The surface this binder covers is largely helical, a mix of hydrophobic and charged side chains with strands and loops alongside. It belongs to a cyclic nucleotide-binding domain-containing protein from Verrucomicrobiae.

The target sequence, which may be a single domain of that protein: MSRLLELAGDAPEIHFAPGEVLIEEGVPFPDLYILKEGEVEIRRDMLSIGKISKKGSAIGEMSALLGIAPTATAIALTPCTFAVVKNASAFVCDNHEVTLEIARNLAHRLSWMTRTYVEQIYDDI

The starting design, an 80-residue minibinder: SKKKKKKKKIVAQLIKAAESVSEVVNENASSSDDDGDSSSESDAKLLLSVLSTIQQQKSLLAQSDDPKLADKLIAYLNLI

A model of the two together, with the target as the first chain:
């Protein structure tokens, strides 16, 4: 079903219990997590800014591709299982099918962000 | 009214950038029906274009009069 999970192939799994931190703001994260099961909350400065629950969602590709530390914290809300791909930049850059799929997912993120910004700024009209 | 005009300007730029990226992604999907093969260099250029557009979106958000909202959205874009 998820193309990224198919492309990850035999990547090992990692499991998180509810309340465990997957990715910590300010702590370098060069790998990629691909959601298999569960629900993740994204927090910035202790504020919830989003949730991720769609199987096949990638977490961490922007930090690895841009060479910046994460600017938000990802926390498991439920028991979570991820495929772990070490060296996210190599995975994305060395496999053109992955490159294309990541580009598509980032385009969807831009659409979501644009809609969210409009809704939060102009929704009271 | 000046504050609303600035916000509308930023929104229009954000929408334009998002539509440009969607158009590029769709063009590559359509061109895959041609006899020419997609190369890894072509796919890398597409990803770099999307990343460049995301960086432009972050820059536009940083110019927002609502820095708390902008910071939340930038943090979201950086993580996912």
């Amino acid at each position: 079903m998820s193309r990224l999970l198919e492309l990850a192939g035999d990547a090992p799994e990692i499991h998180f219990a509810p309340g465990e931190v997957l990715i910590e703001e300010g702590v370098p994260f060069p790998d990629l997590y691909i959601l298999k099961e569960g629900e993740v909350e994204i927090r910035r400065d202790m504020l919830s800014i989003g949730k991720i629950s769609k199987k096949g969602s990638a977490i961490g590709e922007m930090s690895a591709l841009l060479g910046i530390a994460p600017t938000a914290t990802a926390i498991a809300l439920t028991p979570c299982t991820f495929a772990v791909v070490k060296n996210a930049s190599a995975f994305v850059c060395d496999n053109h099918e992955v490159t294309l799929e990541i580009a598509r997912n980032l385009a969807h993120r831009l659409s979501w962000m644009t809609r969210t910004y409009v809704e939060q700024i102009y929704d009271d009209i | 009214s000046k504050k609303k005009k600035k916000k509308k300007k930023i929104v229009a730029q954000l929408i334009k950038a998002a539509e440009s990226v969607s158009e590029v992604v769709n063009e590559n999907a359509s061109s895959s029906d041609d006899d020419g093969d997609s190369s890894s260099e072509s796919d890398a250029k597409l990803l770099l274009s999307v990343l460049s557009t995301i960086q432009q979106q972050k820059s536009l958000l940083a110019q927002s009069d609502d820095p708390k909202l902008a910071d939340k959205l930038i943090a979201y874009l950086n993580l996912i």

All structures and binding outcomes here come from computation, and none from experiment. Mutations always belong to the binder, and each design is built on and compared with the current lead, initially the starting sequence.

Q: What does p.Lys7Asn do in helix 1?

A: Lys7 has no assignable partners, since the starting binder cannot be placed reliably on the target. Predicted affinity is about the same, and the mutation is not kept. Placement stays uncertain without this positive charge.

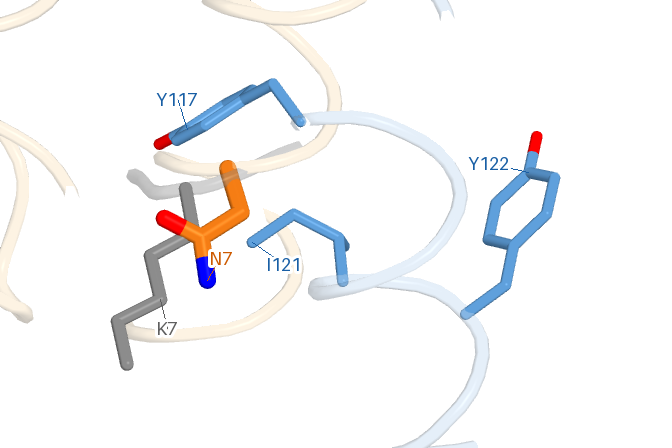
The p.Lys7Asn site, with the old side chain in gray, the new one in orange, and target Tyr117, Ile121 and Tyr122 in blue. Each close-up shows one of several predicted models, with close polar atoms joined by dashes; a bond that most other predictions lack is treated as absent in the text.

Q: How does p.Leu61Phe fare with p.Leu69Asn?

A: The partners of these leucines, in helices 2 and 3, are likewise unknown. The pair is predicted to impair binding and is dropped. With no dependable bound model, contacts cannot explain why.

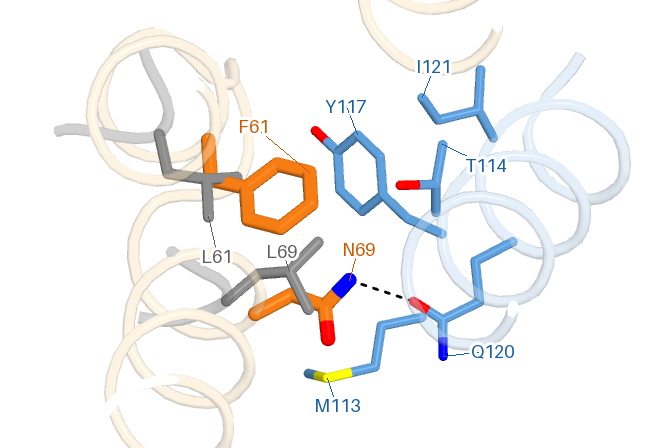
The p.Leu61Phe and p.Leu69Asn sites with target Met113, Tyr117 and Gln120.

Q: What about p.Lys58Leu with p.Ala75Met?

A: Neither Lys58 in helix 2 nor Ala75 in helix 3 has established contacts. The change is computed to be unfavorable, so the starting sequence remains the current lead. The added hydrophobic bulk leaves the binding mode unresolved.

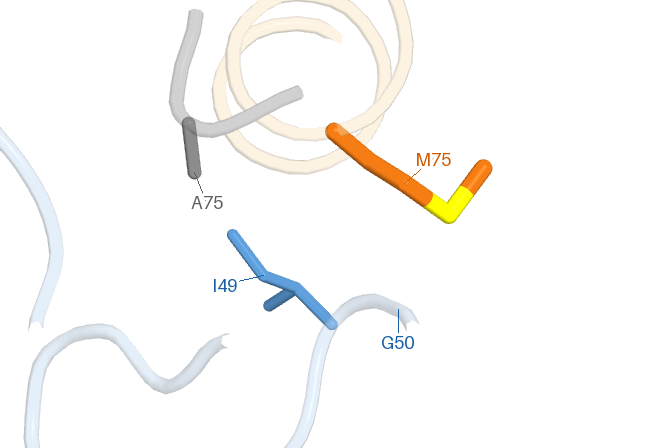
The p.Ala75Met site with target Ile49 and Gly50.

Q: What follows from p.Gln57Ser?

A: Gln57 lies in helix 2, again without assignable partners. Serine is predicted to stabilize the complex greatly, and this design becomes the current lead. The binder now has a defined position, with Ser57 just grazing target Leu110 and Met113. So little contact suggests that the benefit comes from size: a shorter side chain may let the binder's helices settle against the target.

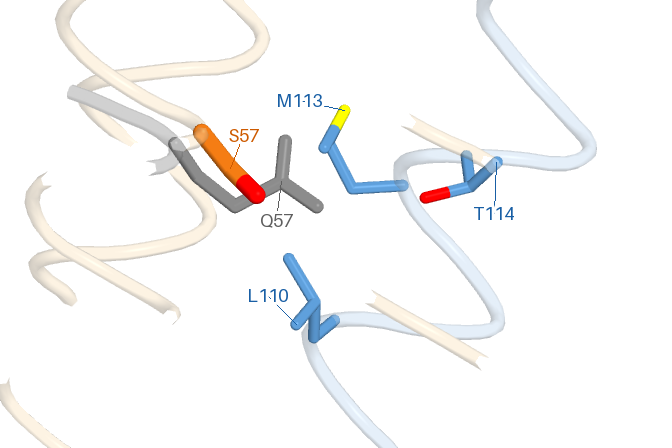
The p.Gln57Ser site with target Leu110, Met113 and Thr114.

Q: What happens with p.Val25Glu and p.Ile54Trp?

A: Val25 in helix 1 rests on target Ala103 and Arg104, and Ile54 in helix 2 on target Leu106. Predicted affinity is far lower, and both mutations are discarded. The binder no longer docks reliably. Burying a charge at position 25 or crowding position 54 with a large ring could each be responsible.

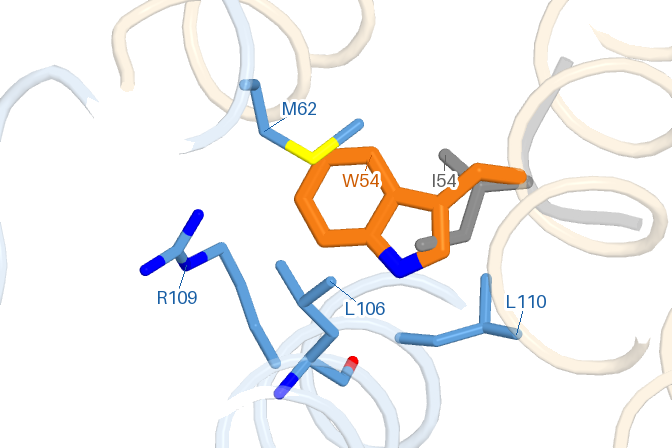
The p.Ile54Trp site with target Met62, Leu106, Arg109 and Leu110.

Q: What is the effect of p.Asn78Glu?

A: Asn78, in the binder's terminal loop, only brushes target Met62 and Thr71. Predicted binding is essentially unchanged, and the current lead stays. Glu78 hydrogen-bonds to target Thr71 and binder Leu46 gains target Leu100, but binder Lys4 and Lys7 lose some packing at the target's C-terminus. These shifts may cancel.

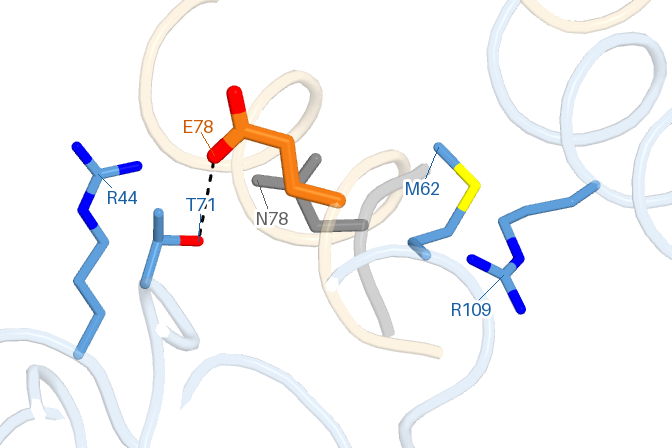
The p.Asn78Glu site with target Arg44, Met62, Thr71 and Arg109.

Q: How do p.Leu61Tyr and p.Tyr76Met perform together?

A: Leu61 lies against target Met113 and Tyr117, and Tyr76 in helix 3 against target Arg109 and Trp112. The pair is predicted to weaken binding sharply and is rejected. Tyr61 keeps the leucine's partners and adds hydrogen bonds to target Thr114, while Met76 moves to target Ile42, Ile49 and Gly50. Binder Asp71 gains a salt bridge to target Arg44 but nears the like-charged target Asp45, and binder Lys7 loses its salt bridge to target Asp124. Disturbed packing and charge pairing may outweigh the new bonds.

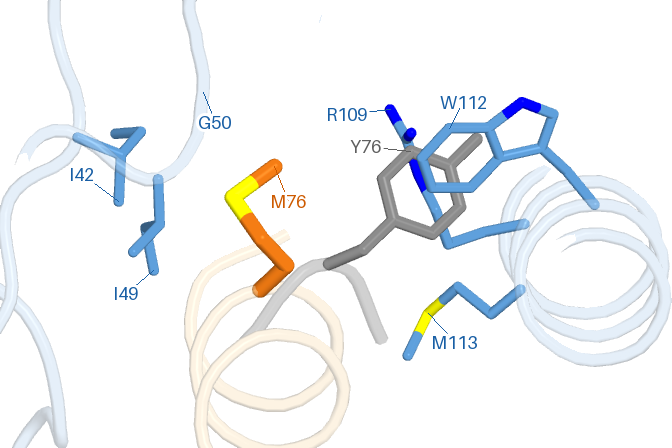
The p.Tyr76Met site with target Ile42, Ile49, Gly50, Arg109 and Trp112.

Q: What comes of p.Leu14Phe with p.Ile15Val?

A: In helix 1, Leu14 sits against target Tyr117, and Ile15 makes faint contact with target Thr114. The design is computed to be highly unfavorable and is set aside. No trustworthy bound arrangement remains. Both replacements are hydrophobic, which suggests that shape matters here as well as polarity.

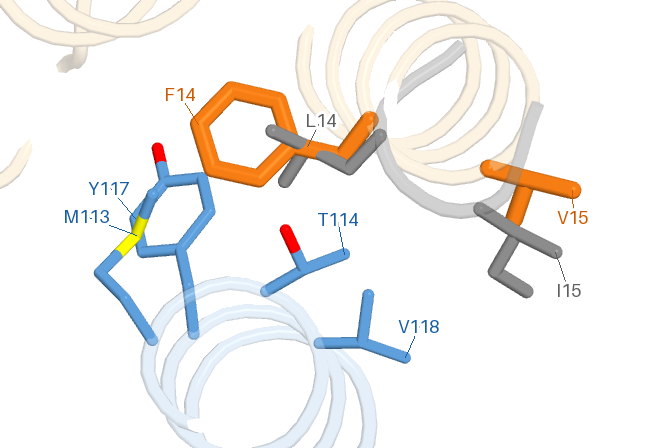
The p.Leu14Phe and p.Ile15Val sites with target Met113, Thr114, Tyr117 and Val118.

Q: What does p.Asp43Asn do in helix 2?

A: Asp43 hydrogen-bonds to target His96 and touches target Thr99. Predicted affinity hardly moves, so the mutation is not carried forward. Asn43 bonds to the backbone of target His96 and contacts target Thr99 and Leu100. Several contacts shift elsewhere, but the negative charge appears dispensable when an amide can supply a hydrogen bond.

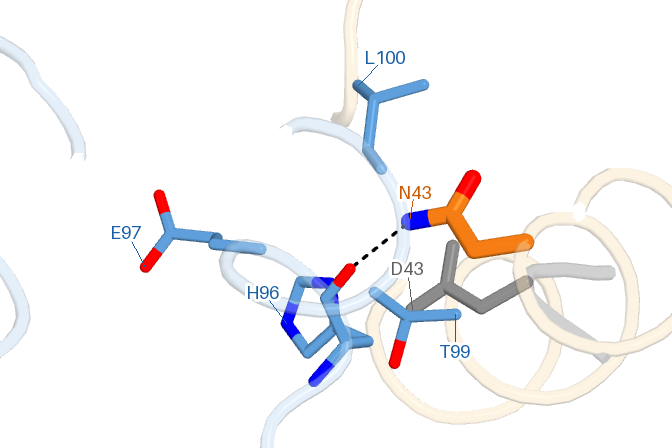
The p.Asp43Asn site with target His96, Glu97, Thr99 and Leu100.

Q: How does the binder's C-terminus respond to p.Ile80Val?

A: Ile80 only skims target Ile42 and Met62. The mutation is computed to be about neutral, and the current lead stands. Val80 nestles against target Ile42, Ile52 and Arg109, and its backbone hydrogen-bonds to that arginine. The tail may be adaptable enough to find arrangements of similar value.

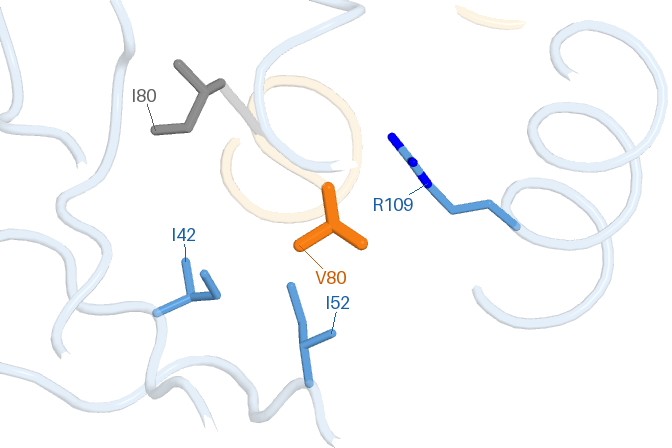
The p.Ile80Val site with target Ile42, Ile52 and Arg109.

Q: What happens when p.Lys16Pro accompanies p.Asp43Asn?

A: Lys16 in helix 1 has no consistent target partner, while Asp43 engages target His96 and Thr99. The pair is predicted to improve binding, and both mutations join Ser57 in the current lead. Asn43 hydrogen-bonds to target His96 and the backbone of target Cys93. Binder Ser38 and Ser40 gain target His96 and Asp94, respectively, although binder Lys4 and Lys7 lose packing.

Since p.Asp43Asn alone makes little difference, the proline seems to matter, by itself or in combination. It has no steady contact either, but proline disrupts helices and may reshape helix 1, shifting how the binder sits.

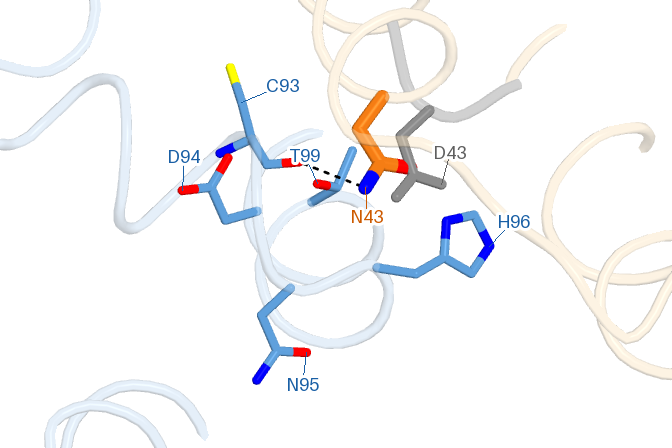
The p.Asp43Asn site with target Cys93, Asp94, His96 and Thr99.

Q: What about p.Ile15Ser with p.Tyr76Trp?

A: Ile15 now rests on target Val118, and Tyr76 on target Trp112. The design is predicted to destabilize the complex and is not kept. Ser15 scarcely reaches target Thr114, Trp76 lies on target Gly50, and binder Ile80 loses a backbone hydrogen bond to target Gly60. Giving up either original hydrophobic contact could account for the decline.

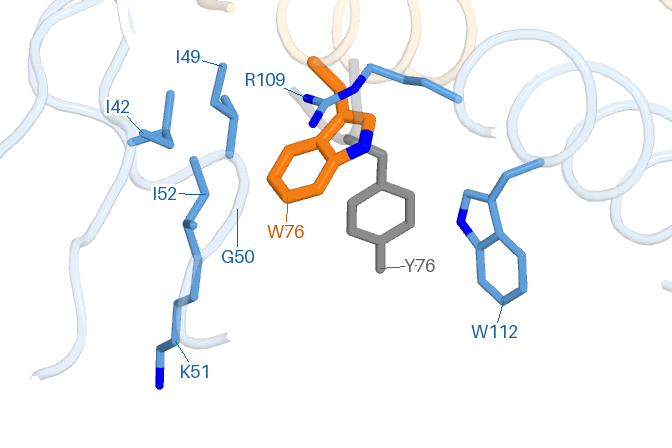
The p.Tyr76Trp site with target Ile49, Gly50, Arg109 and Trp112.

Q: What follows from p.Leu14Gln and p.Leu46Ala?

A: Leu14 contacts target Tyr117, and Leu46 in helix 2 covers target Thr99 and Ala103. The pair is predicted to impair binding severely and is dropped. The binder's position becomes uncertain. Making one leucine polar and truncating the other probably strips hydrophobic packing from two separate patches, though their shares are unknown.

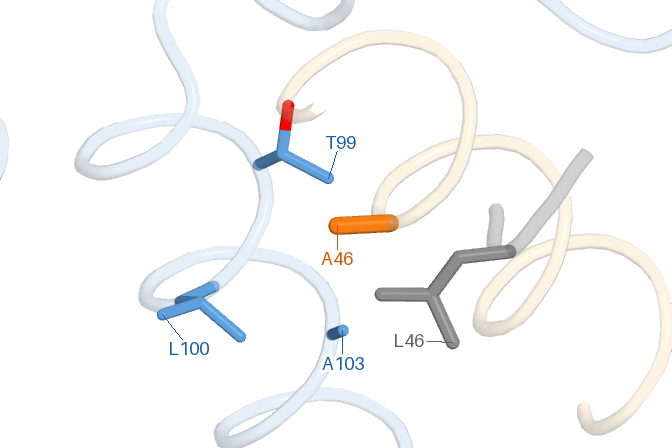
The p.Leu46Ala site with target Thr99, Leu100 and Ala103.

Q: How does p.Ile80Val fare with Pro16 and Asn43 present?

A: Ile80 now sits among target Ile23, Ile42, Ile59, Pro70 and Ala74, bonding backbone to backbone with target Gly60. Predicted affinity is much the same, and isoleucine stays. Val80 keeps the target isoleucines, meets target Ala72 and bonds to the backbone of target Ser63. Either branched hydrophobic side chain seems to suit this pocket.

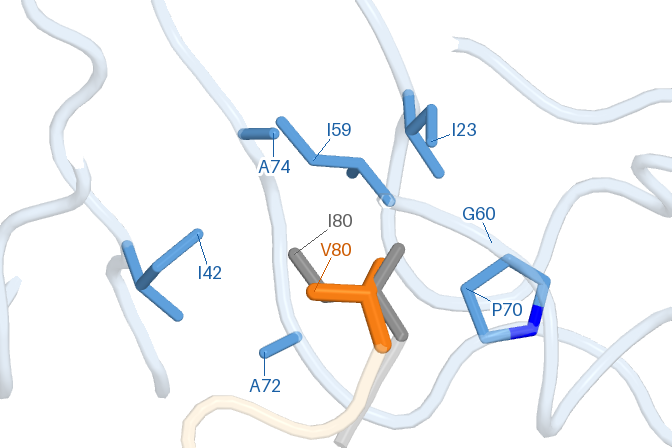
The p.Ile80Val site with target Ile23, Ile42, Ile59, Gly60 and Ala72.

Q: What do p.Leu47Ala and p.Lys58Gly do in helix 2?

A: Leu47 fits among target Leu65, Val92, Thr99, Ile102 and Ala103, whereas Lys58 has no persistent partner. Predicted affinity is much lower, and the design is discarded. No reliable docked model emerges. Alanine probably leaves a hydrophobic hollow unfilled, and glycine may loosen the helix even without touching the target.

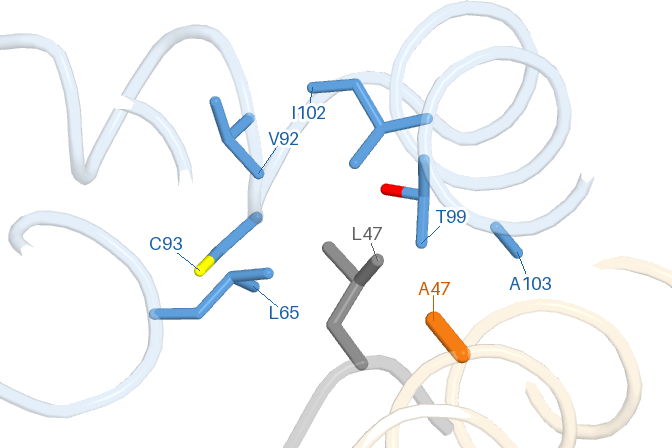
The p.Leu47Ala site with target Leu65, Val92, Thr99, Ile102 and Ala103.

Q: What is the effect of p.Leu51Pro with p.Leu73Phe?

A: Leu51 in helix 2 meets target Met62, Leu65, Leu66 and Leu106. Leu73 in helix 3 meets target Trp112, Met113, Thr116 and Tyr117. The pair is computed to be strongly unfavorable and is rejected. The binder loses its defined placement, perhaps because proline distorts a helix at the heart of the interface, or because phenylalanine overfills its space.

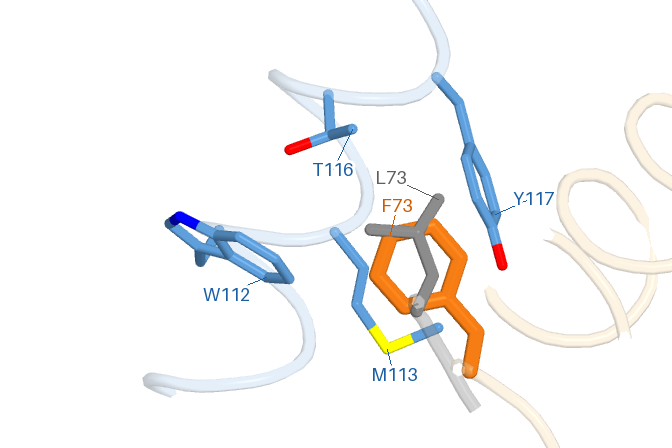
The p.Leu73Phe site with target Trp112, Met113, Thr116 and Tyr117.

Q: What comes of p.Lys3Arg with p.Val25Ile?

A: In helix 1, Lys3 makes no lasting target contact, while Val25 touches target Ala103 and Arg104. The pair is predicted to strengthen binding and enters the current lead. Ile25 keeps the same partners, and Arg3 finds no steady one. Binder Lys4 and Lys7 now pack against target Asp124, and binder Lys8 against target Ile125. Isoleucine may fill its site more fully, or arginine may steady the start of the helix; neither is tested alone.

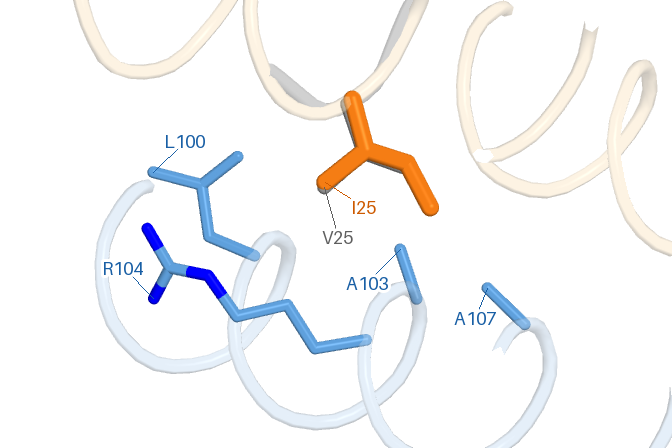
The p.Val25Ile site with target Leu100, Ala103, Arg104 and Ala107.

The best design overall carries p.Lys3Arg, p.Lys16Pro, p.Val25Ile, p.Asp43Asn and p.Gln57Ser. Its predicted affinity is far higher than the starting design's, and its interface is modelled with confidence.

Its sequence: SKRKKKKKKIVAQLIPAAESVSEVINENASSSDDDGDSSSESNAKLLLSVLSTIQQSKSLLAQSDDPKLADKLIAYLNLI

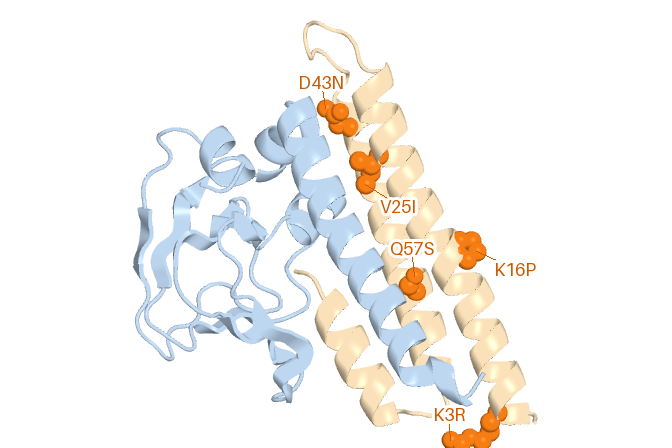
The whole final complex, with the target in pale blue, the binder in pale orange, and side chains that differ from the start as orange spheres.

The predictions favor a binder that lays closely fitted aliphatic side chains along the target's helical surface. Binder Leu46, Leu47, Leu51 and Ile54 cover the patch formed by target Met62, Leu65, Ala103 and Leu106, with binder Ile25 alongside. Binder Leu14, Leu61, Leu69 and Leu73 gather around target Tyr117. The clearest single preference is for small serine over glutamine at binder position 57.

Toward the edges, the models favor binder Tyr76 against target Arg109 and Trp112, and binder Asn43, in company with Pro16, hydrogen-bonding to target Cys93 and His96. Binder Lys7 pairs with target Asp124, and position 80 accepts isoleucine or valine while its backbone supplies hydrogen bonds.

The changes to avoid are inferred from paired mutations, so individual blame is uncertain. The predictions disfavor designs that put aromatic bulk at binder positions 14, 54, 61 or 73, polar or charged groups at 14, 15, 25 or 69, alanine at 46 or 47, helix breakers in helix 2, or methionine or tryptophan at 76. They favor preserving the hydrophobic fit over adding hydrogen bonds at its expense.